A protein surface that mixes leucines with charged side chains poses a double problem: a binder has to cover the greasy patches while giving the nearby charges suitable partners or access to water. This site, built from helices and loops, belongs to a bacterial ATP-dependent RNA helicase HrpB C-terminal domain-containing protein.

Target sequence: MPAALRRLLDWRQAARLDELAPERLPVPSGSRIRLDYSDPAAPVLAVKLQETFGWQDAPRIADGRVPVLLHLLSPAGRPVAVTADLASFWRTGYPQVRAELRGRYPRHPWPEDPASAEPTRRASPRRR

Starting 64-residue minibinder: QDSLVRILKLFFSKKELEERVKKVKERRKKRRGGSSEDDDEDDFVYRLMNLYKAEEEYEEKRRQ

All structures and binding outcomes here are computational estimates, and none has been measured. Each design modifies the baseline, the best design so far. The first baseline is the starting binder, which has no reliably predicted position on the target.

## Design 1: Leu51

Following p.Leu51Ser, the binder is predicted to bind less tightly. Its third helix trades a hydrophobic side chain for a small polar one, but neither version docks convincingly, so contacts cannot explain the decline. Leu51 stays.

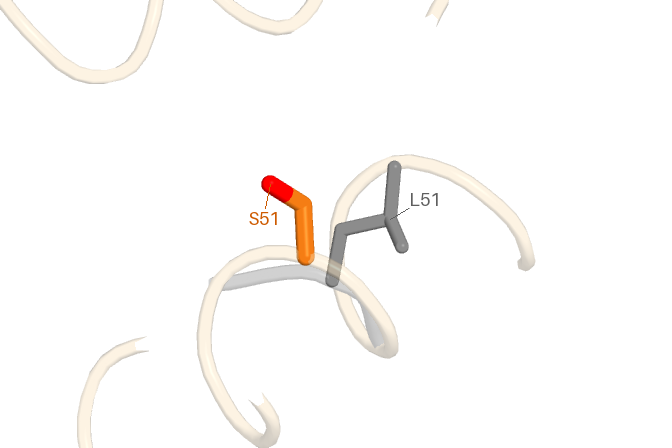
Close-up of p.Leu51Ser with the old binder laid onto the new pose, the old side chain gray and the new one orange; target residues, otherwise blue, are too distant to draw. In every panel, a dashed line is a polar contact in that particular model; the text counts only contacts that most of the models share.

## Design 2: Tyr58

For p.Tyr58Trp, the prediction is essentially no change in affinity. A larger aromatic ring in helix 3 leaves the binder's placement unresolved, and the substitution is dropped.

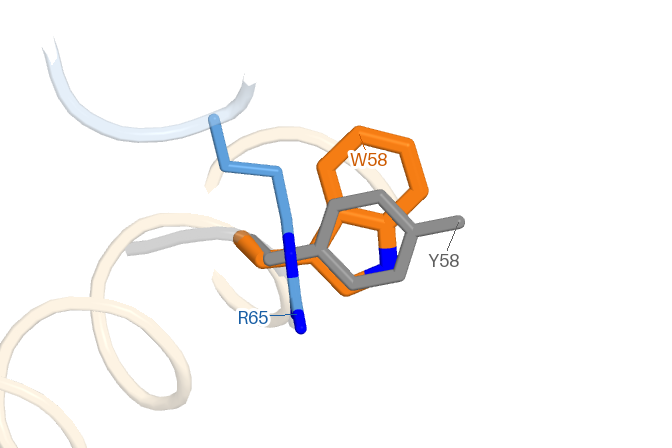
Close-up of p.Tyr58Trp with target Arg65.

## Design 3: Tyr46

The predicted effect of p.Tyr46Leu on binding is positive. The binder now takes up a defined position, with Leu46 in helix 3 resting against target Tyr37. A compact aliphatic side chain may fit this target loop better than a bulky ring. This becomes the baseline.

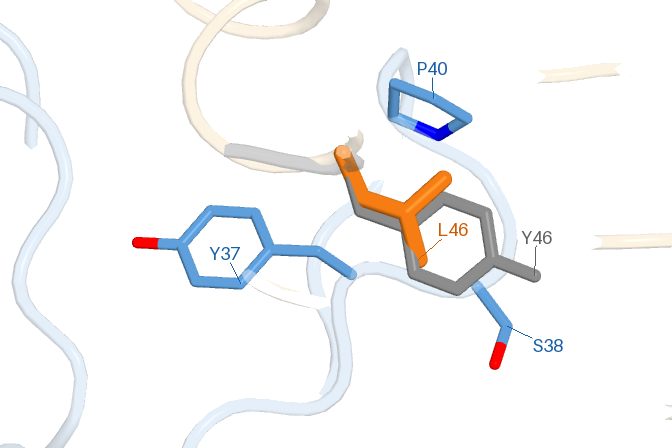
Close-up of p.Tyr46Leu with target Tyr37, Ser38 and Pro40.

## Design 4: Leu4

The p.Leu4Met variant is expected to bind more weakly than the baseline. In binder helix 1, Leu4 lies against target Gln13, Arg16 and Leu17. Methionine keeps Gln13 and reaches Leu9 but gives up the others, suggesting that its flexible, unbranched chain covers this patch less well. Leu4 stays.

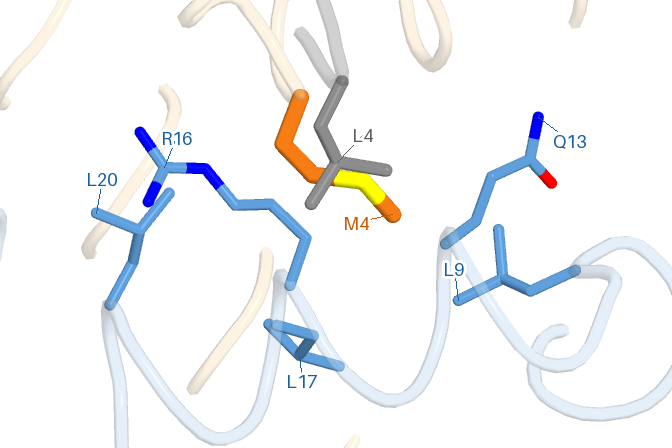
Close-up of p.Leu4Met with target Leu9, Gln13, Arg16 and Leu17.

## Design 5: Gln1

With p.Gln1Met, the binder is predicted to bind more tightly. Its N-terminal glutamine only grazes target Arg65, and methionine has no consistent partner, so the contacts leave the gain unexplained. Met1 is carried forward.

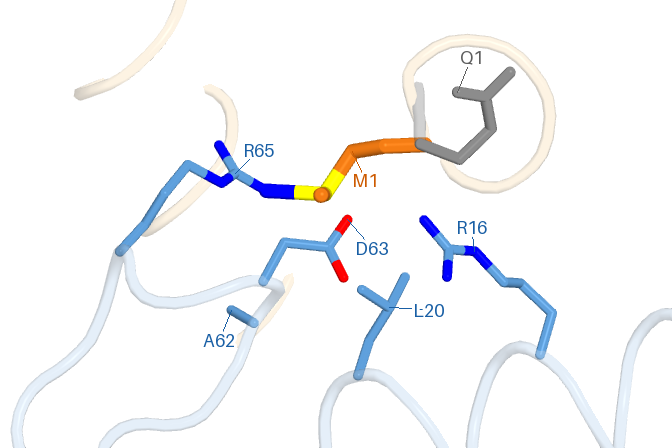
Close-up of p.Gln1Met with target Leu20, Ala62, Asp63 and Arg65.

## Design 6: Phe11, Lys25 and Asn50

Together, p.Phe11Lys, p.Lys25Gln and p.Asn50Ala give a predicted gain of affinity. In helix 1, Lys11 replaces phenylalanine's packing against target Leu8 with a hydrogen bond to that residue's backbone. In helix 2, Gln25 hydrogen-bonds to the backbone of target Ser38, where lysine merely brushed the loop.

In helix 3, Ala50 still meets target Tyr37 and Pro40, though it loses asparagine's hydrogen bond to the Pro40 backbone. Binder Val21 also reaches Pro40. All three substitutions are kept, and none can be credited alone.

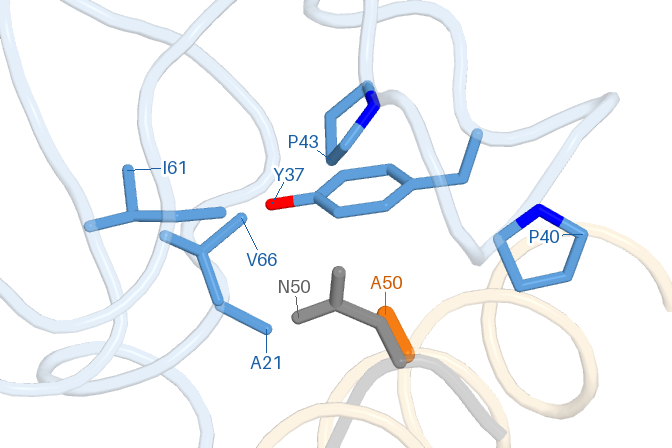
Close-up of p.Asn50Ala with target Ala21, Tyr37 and Pro40.

## Design 7: Val45

The computed effect of p.Val45Ala on binding is neutral. Either side chain in helix 3 only skims target Leu5, which may be why size matters little. Binder Val21 loses its contact with target Pro40, and binder Asp40 its backbone hydrogen bond to target Arg6, at no evident cost. The baseline stands.

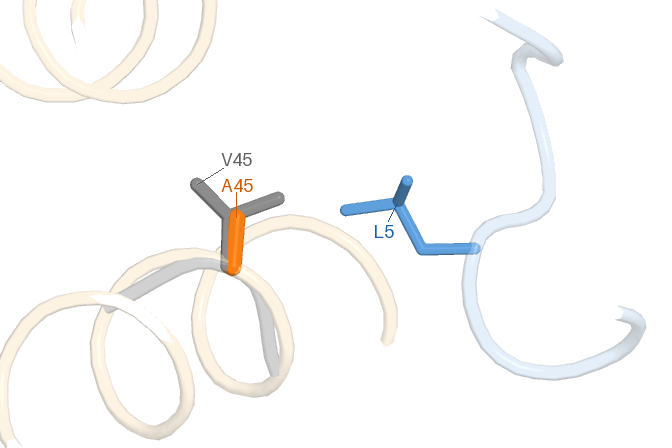
Close-up of p.Val45Ala with target Leu5.

## Design 8: Asp43

The p.Asp43Ser variant is expected to bind more strongly than the baseline. Asp43, in binder helix 3, forms a salt bridge with target Arg34 but sits near the negative charge of target Glu23. Neutral serine gives up the bridge and just brushes Glu23, so relief from repulsion plausibly outweighs the lost attraction.

Other shifts may contribute. Binder Leu8 and Phe12 gain packing against target Leu9 and Met1, respectively, and binder Arg20 hydrogen-bonds to the backbone of target Pro2. Binder Ile7, Val21 and Asp40 lose contacts. Ser43 joins the baseline.

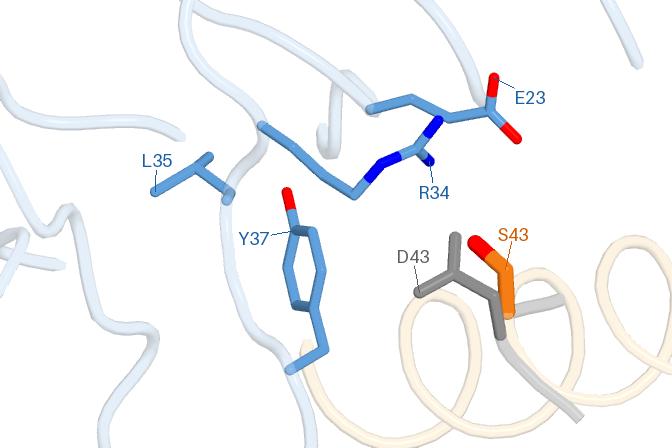
Close-up of p.Asp43Ser with target Glu23, Arg34 and Tyr37.

## Design 9: Leu46

Following p.Leu46Trp, the binder is predicted to bind far less tightly. Tryptophan retains target Tyr37 and adds Ser38, but distant contacts change too: binder Asp2, Ile7 and Leu48 gain packing, while binder Leu8 and Phe12 let go of target Leu9 and Met1. The large ring may force the binder to sit differently. Since tyrosine also fares worse here, the position seems poorly suited to large aromatics. Leu46 stays.

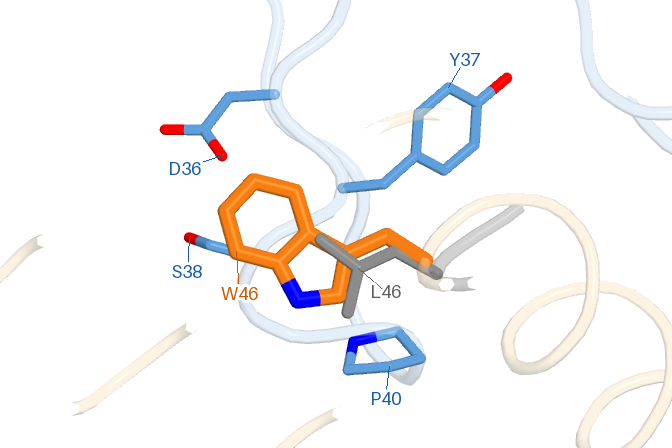
Close-up of p.Leu46Trp with target Asp36, Tyr37, Ser38 and Pro40.

## Design 10: Arg20, Gln25 and Arg47

For p.Arg20Trp, p.Gln25Met and p.Arg47Tyr, the prediction is a large loss of affinity. The binder no longer has a dependable placement. In the baseline, its Arg20 hydrogen-bonds to the target backbone at Pro2 and Ala3, and its Gln25 does so at Ser38.

Binder Arg47, in helix 3, lies against target Leu17, Ala21, Glu23 and Tyr37, forms salt bridges with Asp18 and Glu23, and hydrogen-bonds to the Ala21 backbone. Tyrosine cannot supply that positive charge, making it a likely culprit, although its effect is not isolated. All three substitutions are discarded.

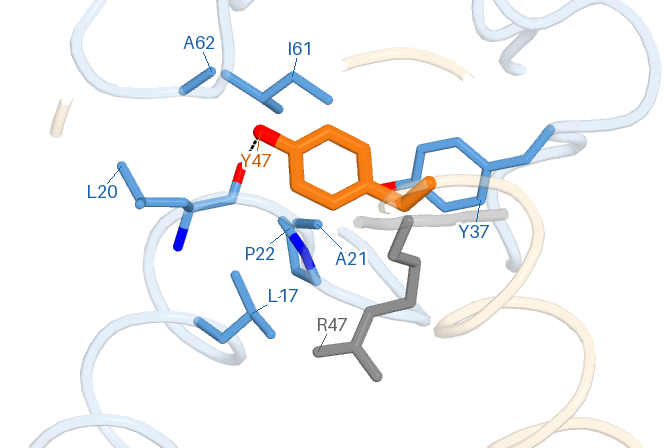
Close-up of p.Arg47Tyr with target Leu17, Leu20, Ala21 and Tyr37.

## Design 11: Phe12, Glu41 and Leu51

The modelled effect of p.Phe12Tyr, p.Glu41Asp and p.Leu51Phe on binding is strongly negative. Tyr12, in a binder loop, keeps target Leu5 and Leu8 but loses Met1. In helix 3, the shorter Asp41 preserves the salt bridge to target Arg6, yet loses glutamate's packing against Ala4 and its hydrogen bonds to the Leu5 and Arg6 backbone. Binder Phe51 holds target Leu17 and Leu20 but loses Ala21.

These substitutions look conservative, but each sheds a contact, and any could contribute to the decline. None is kept.

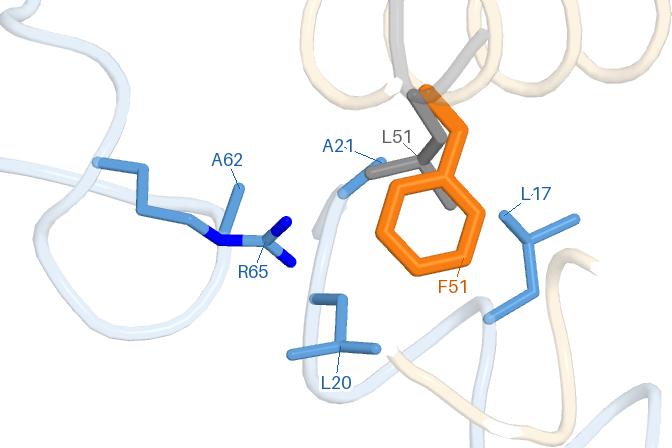
Close-up of p.Leu51Phe with target Leu17, Leu20 and Ala21.

## Design 12: Arg20, Arg28 and Lys53

The variant carrying p.Arg20Leu, p.Arg28Tyr and p.Lys53Leu is expected to bind on par with the baseline. In helix 2, Leu20 loses arginine's hold on the target's N-terminal stretch, and Tyr28 swaps a hydrogen bond to target Ser38 for packing. In helix 3, Leu53 meets target Pro40 and Ala41, as lysine does.

Binder Arg20 thus appears replaceable, though new packing by binder Ile7 and Leu48 may offset losses here and around target Leu8 and Leu9. The baseline is unchanged.

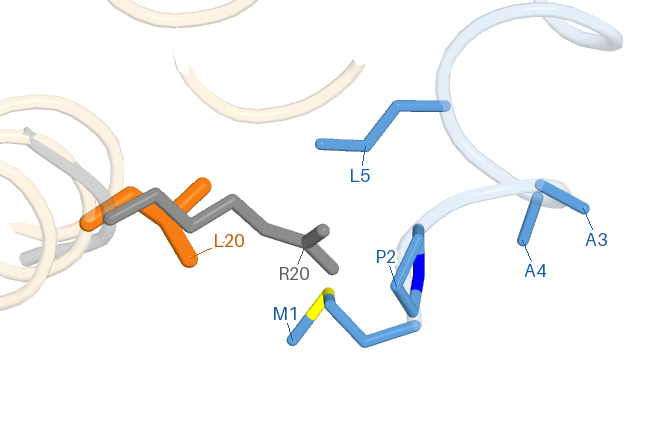
Close-up of p.Arg20Leu with target Pro2, Ala3 and Leu5.

## Design 13: Asp2

After p.Asp2Ala, the binder is predicted to bind about as tightly as the baseline. Neither side chain at the start of helix 1 makes lasting contact with the target, consistent with that indifference. Asp2 remains.

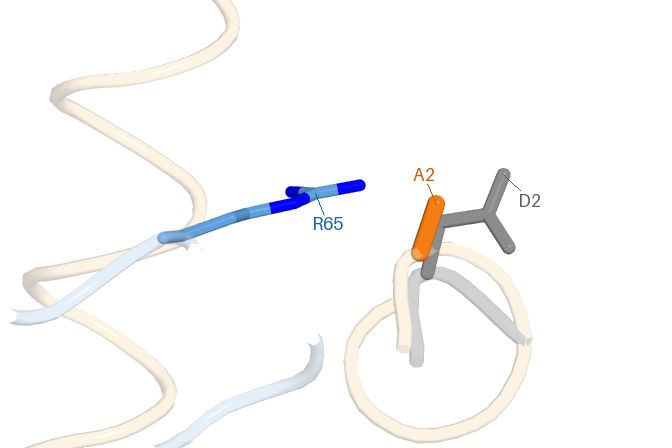
Close-up of p.Asp2Ala with target Arg65.

## Design 14: Leu4, Asp40 and Tyr58

Combining p.Leu4Phe, p.Asp40Glu and p.Tyr58Glu gives a predicted gain of affinity. Binder Phe4 keeps target Gln13, Arg16 and Leu17 and extends to Leu20, so a broad ring seems to cover this patch in a way methionine does not. In helix 3, Asp40 sits near the like charge of target Glu23, whereas the longer Glu40 forms a salt bridge with target Arg6. Binder Glu58 rests against target Arg65, as tyrosine does.

The binder's N-terminus also engages: its Met1 backbone hydrogen-bonds to target Asp63, and its Asp2 pairs with target Arg65. The substitutions enter the baseline together, their individual contributions unresolved.

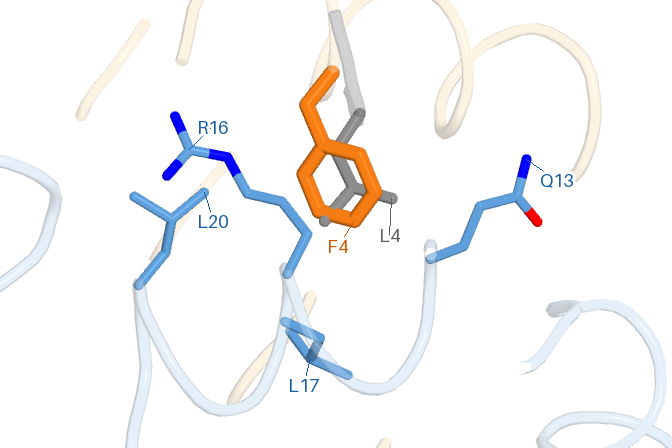
Close-up of p.Leu4Phe with target Gln13, Arg16, Leu17 and Leu20.

## Design 15: Val45

The predicted effect of p.Val45Ile on binding is neutral. Valine's glancing contact with target Leu5 disappears, as does binder Glu41's packing there. With alanine also tolerated, position 45 looks peripheral. Val45 stays.

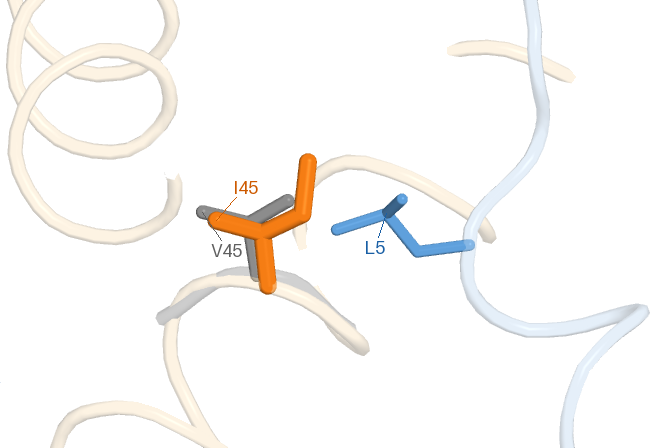
Close-up of p.Val45Ile with target Leu5.

## Design 16: Asp2, Lys29 and Glu58

The variant with p.Asp2Ala, p.Lys29Arg and p.Glu58Tyr is expected to bind much like the baseline. Binder Ala2 loses the salt bridge to target Arg65, but binder Glu55 forms one and binder Arg62 no longer crowds that positive charge, which may compensate. Tyr58 maintains the packing against Arg65, while position 29 in helix 2 has no regular partner either way. None is adopted.

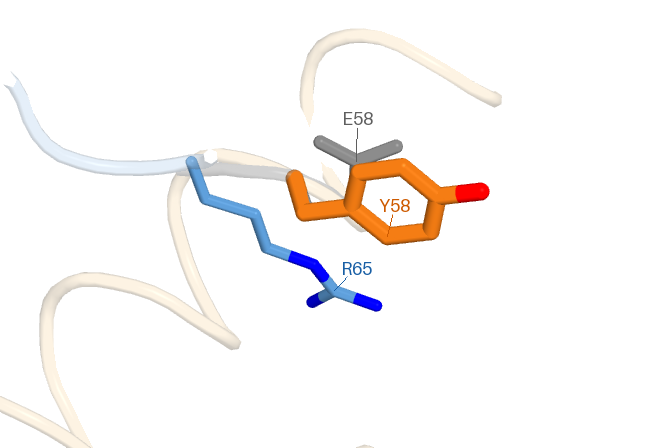
Close-up of p.Glu58Tyr with target Arg65.

## Design 17: Ser36, Glu58 and Lys61

Following p.Ser36Glu, p.Glu58Tyr and p.Lys61Arg, the binder is predicted to bind about as tightly as the baseline. Positions 36 and 61 in helix 3 lack stable target contacts before and after. Tyr58 again lies against target Arg65, and the like-charge approach of binder Arg62 disappears. This suggests that glutamate at 58 is not essential to the gain in design 14. The baseline stands.

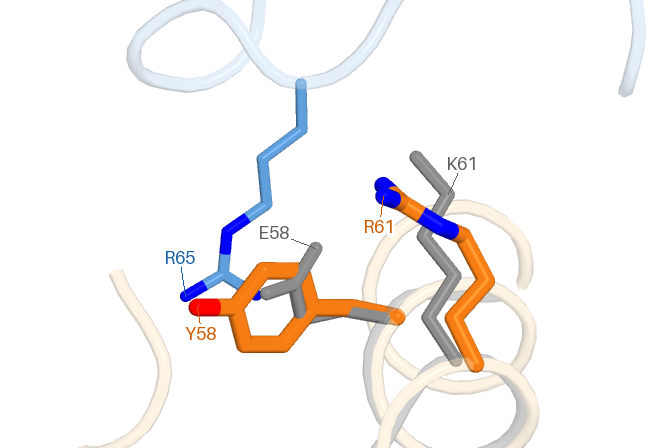
Close-up of p.Glu58Tyr and p.Lys61Arg with target Arg65.

## What the predictions favor

Design 14 is the best overall, with a confidently modelled interface and far better predicted binding than the start. It carries p.Gln1Met, p.Leu4Phe, p.Phe11Lys, p.Lys25Gln, p.Asp40Glu, p.Asp43Ser, p.Tyr46Leu, p.Asn50Ala and p.Tyr58Glu.

Final sequence: MDSFVRILKLKFSKKELEERVKKVQERRKKRRGGSSEDDEEDSFVLRLMALYKAEEEEEEKRRQ

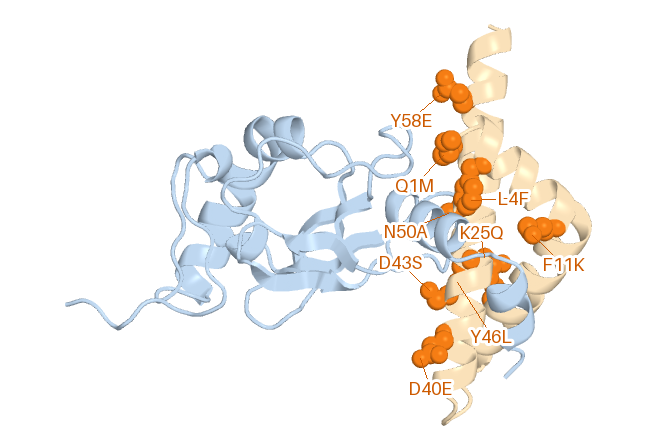
The final complex, with the target pale blue, the binder pale orange and side chains that differ from the start as orange spheres.

The predictions favor hydrophobic side chains of well-matched size. The clearest case is binder Leu46, which joins Ala50 against target Tyr37 and Pro40. Binder Phe4, Phe12, Phe44, Leu48 and Leu51 cover the target's helical leucines.

Around this packing, the favored design matches charges: binder Arg47 faces target Asp18 and Glu23, binder Glu40 and Glu41 face target Arg6, and binder position 43 is small and neutral. Binder Lys11 and Gln25 donate hydrogen bonds to the target backbone. Apart from Ser43, these polar preferences rest on grouped substitutions and are less certain.

Binder positions 2, 45 and 58 tolerate the alternatives tried. The predictions argue against large aromatics at 46, methionine at 4, serine at 51 and acidic side chains near target Glu23, and they suggest caution before replacing binder Arg47 or shortening Glu41.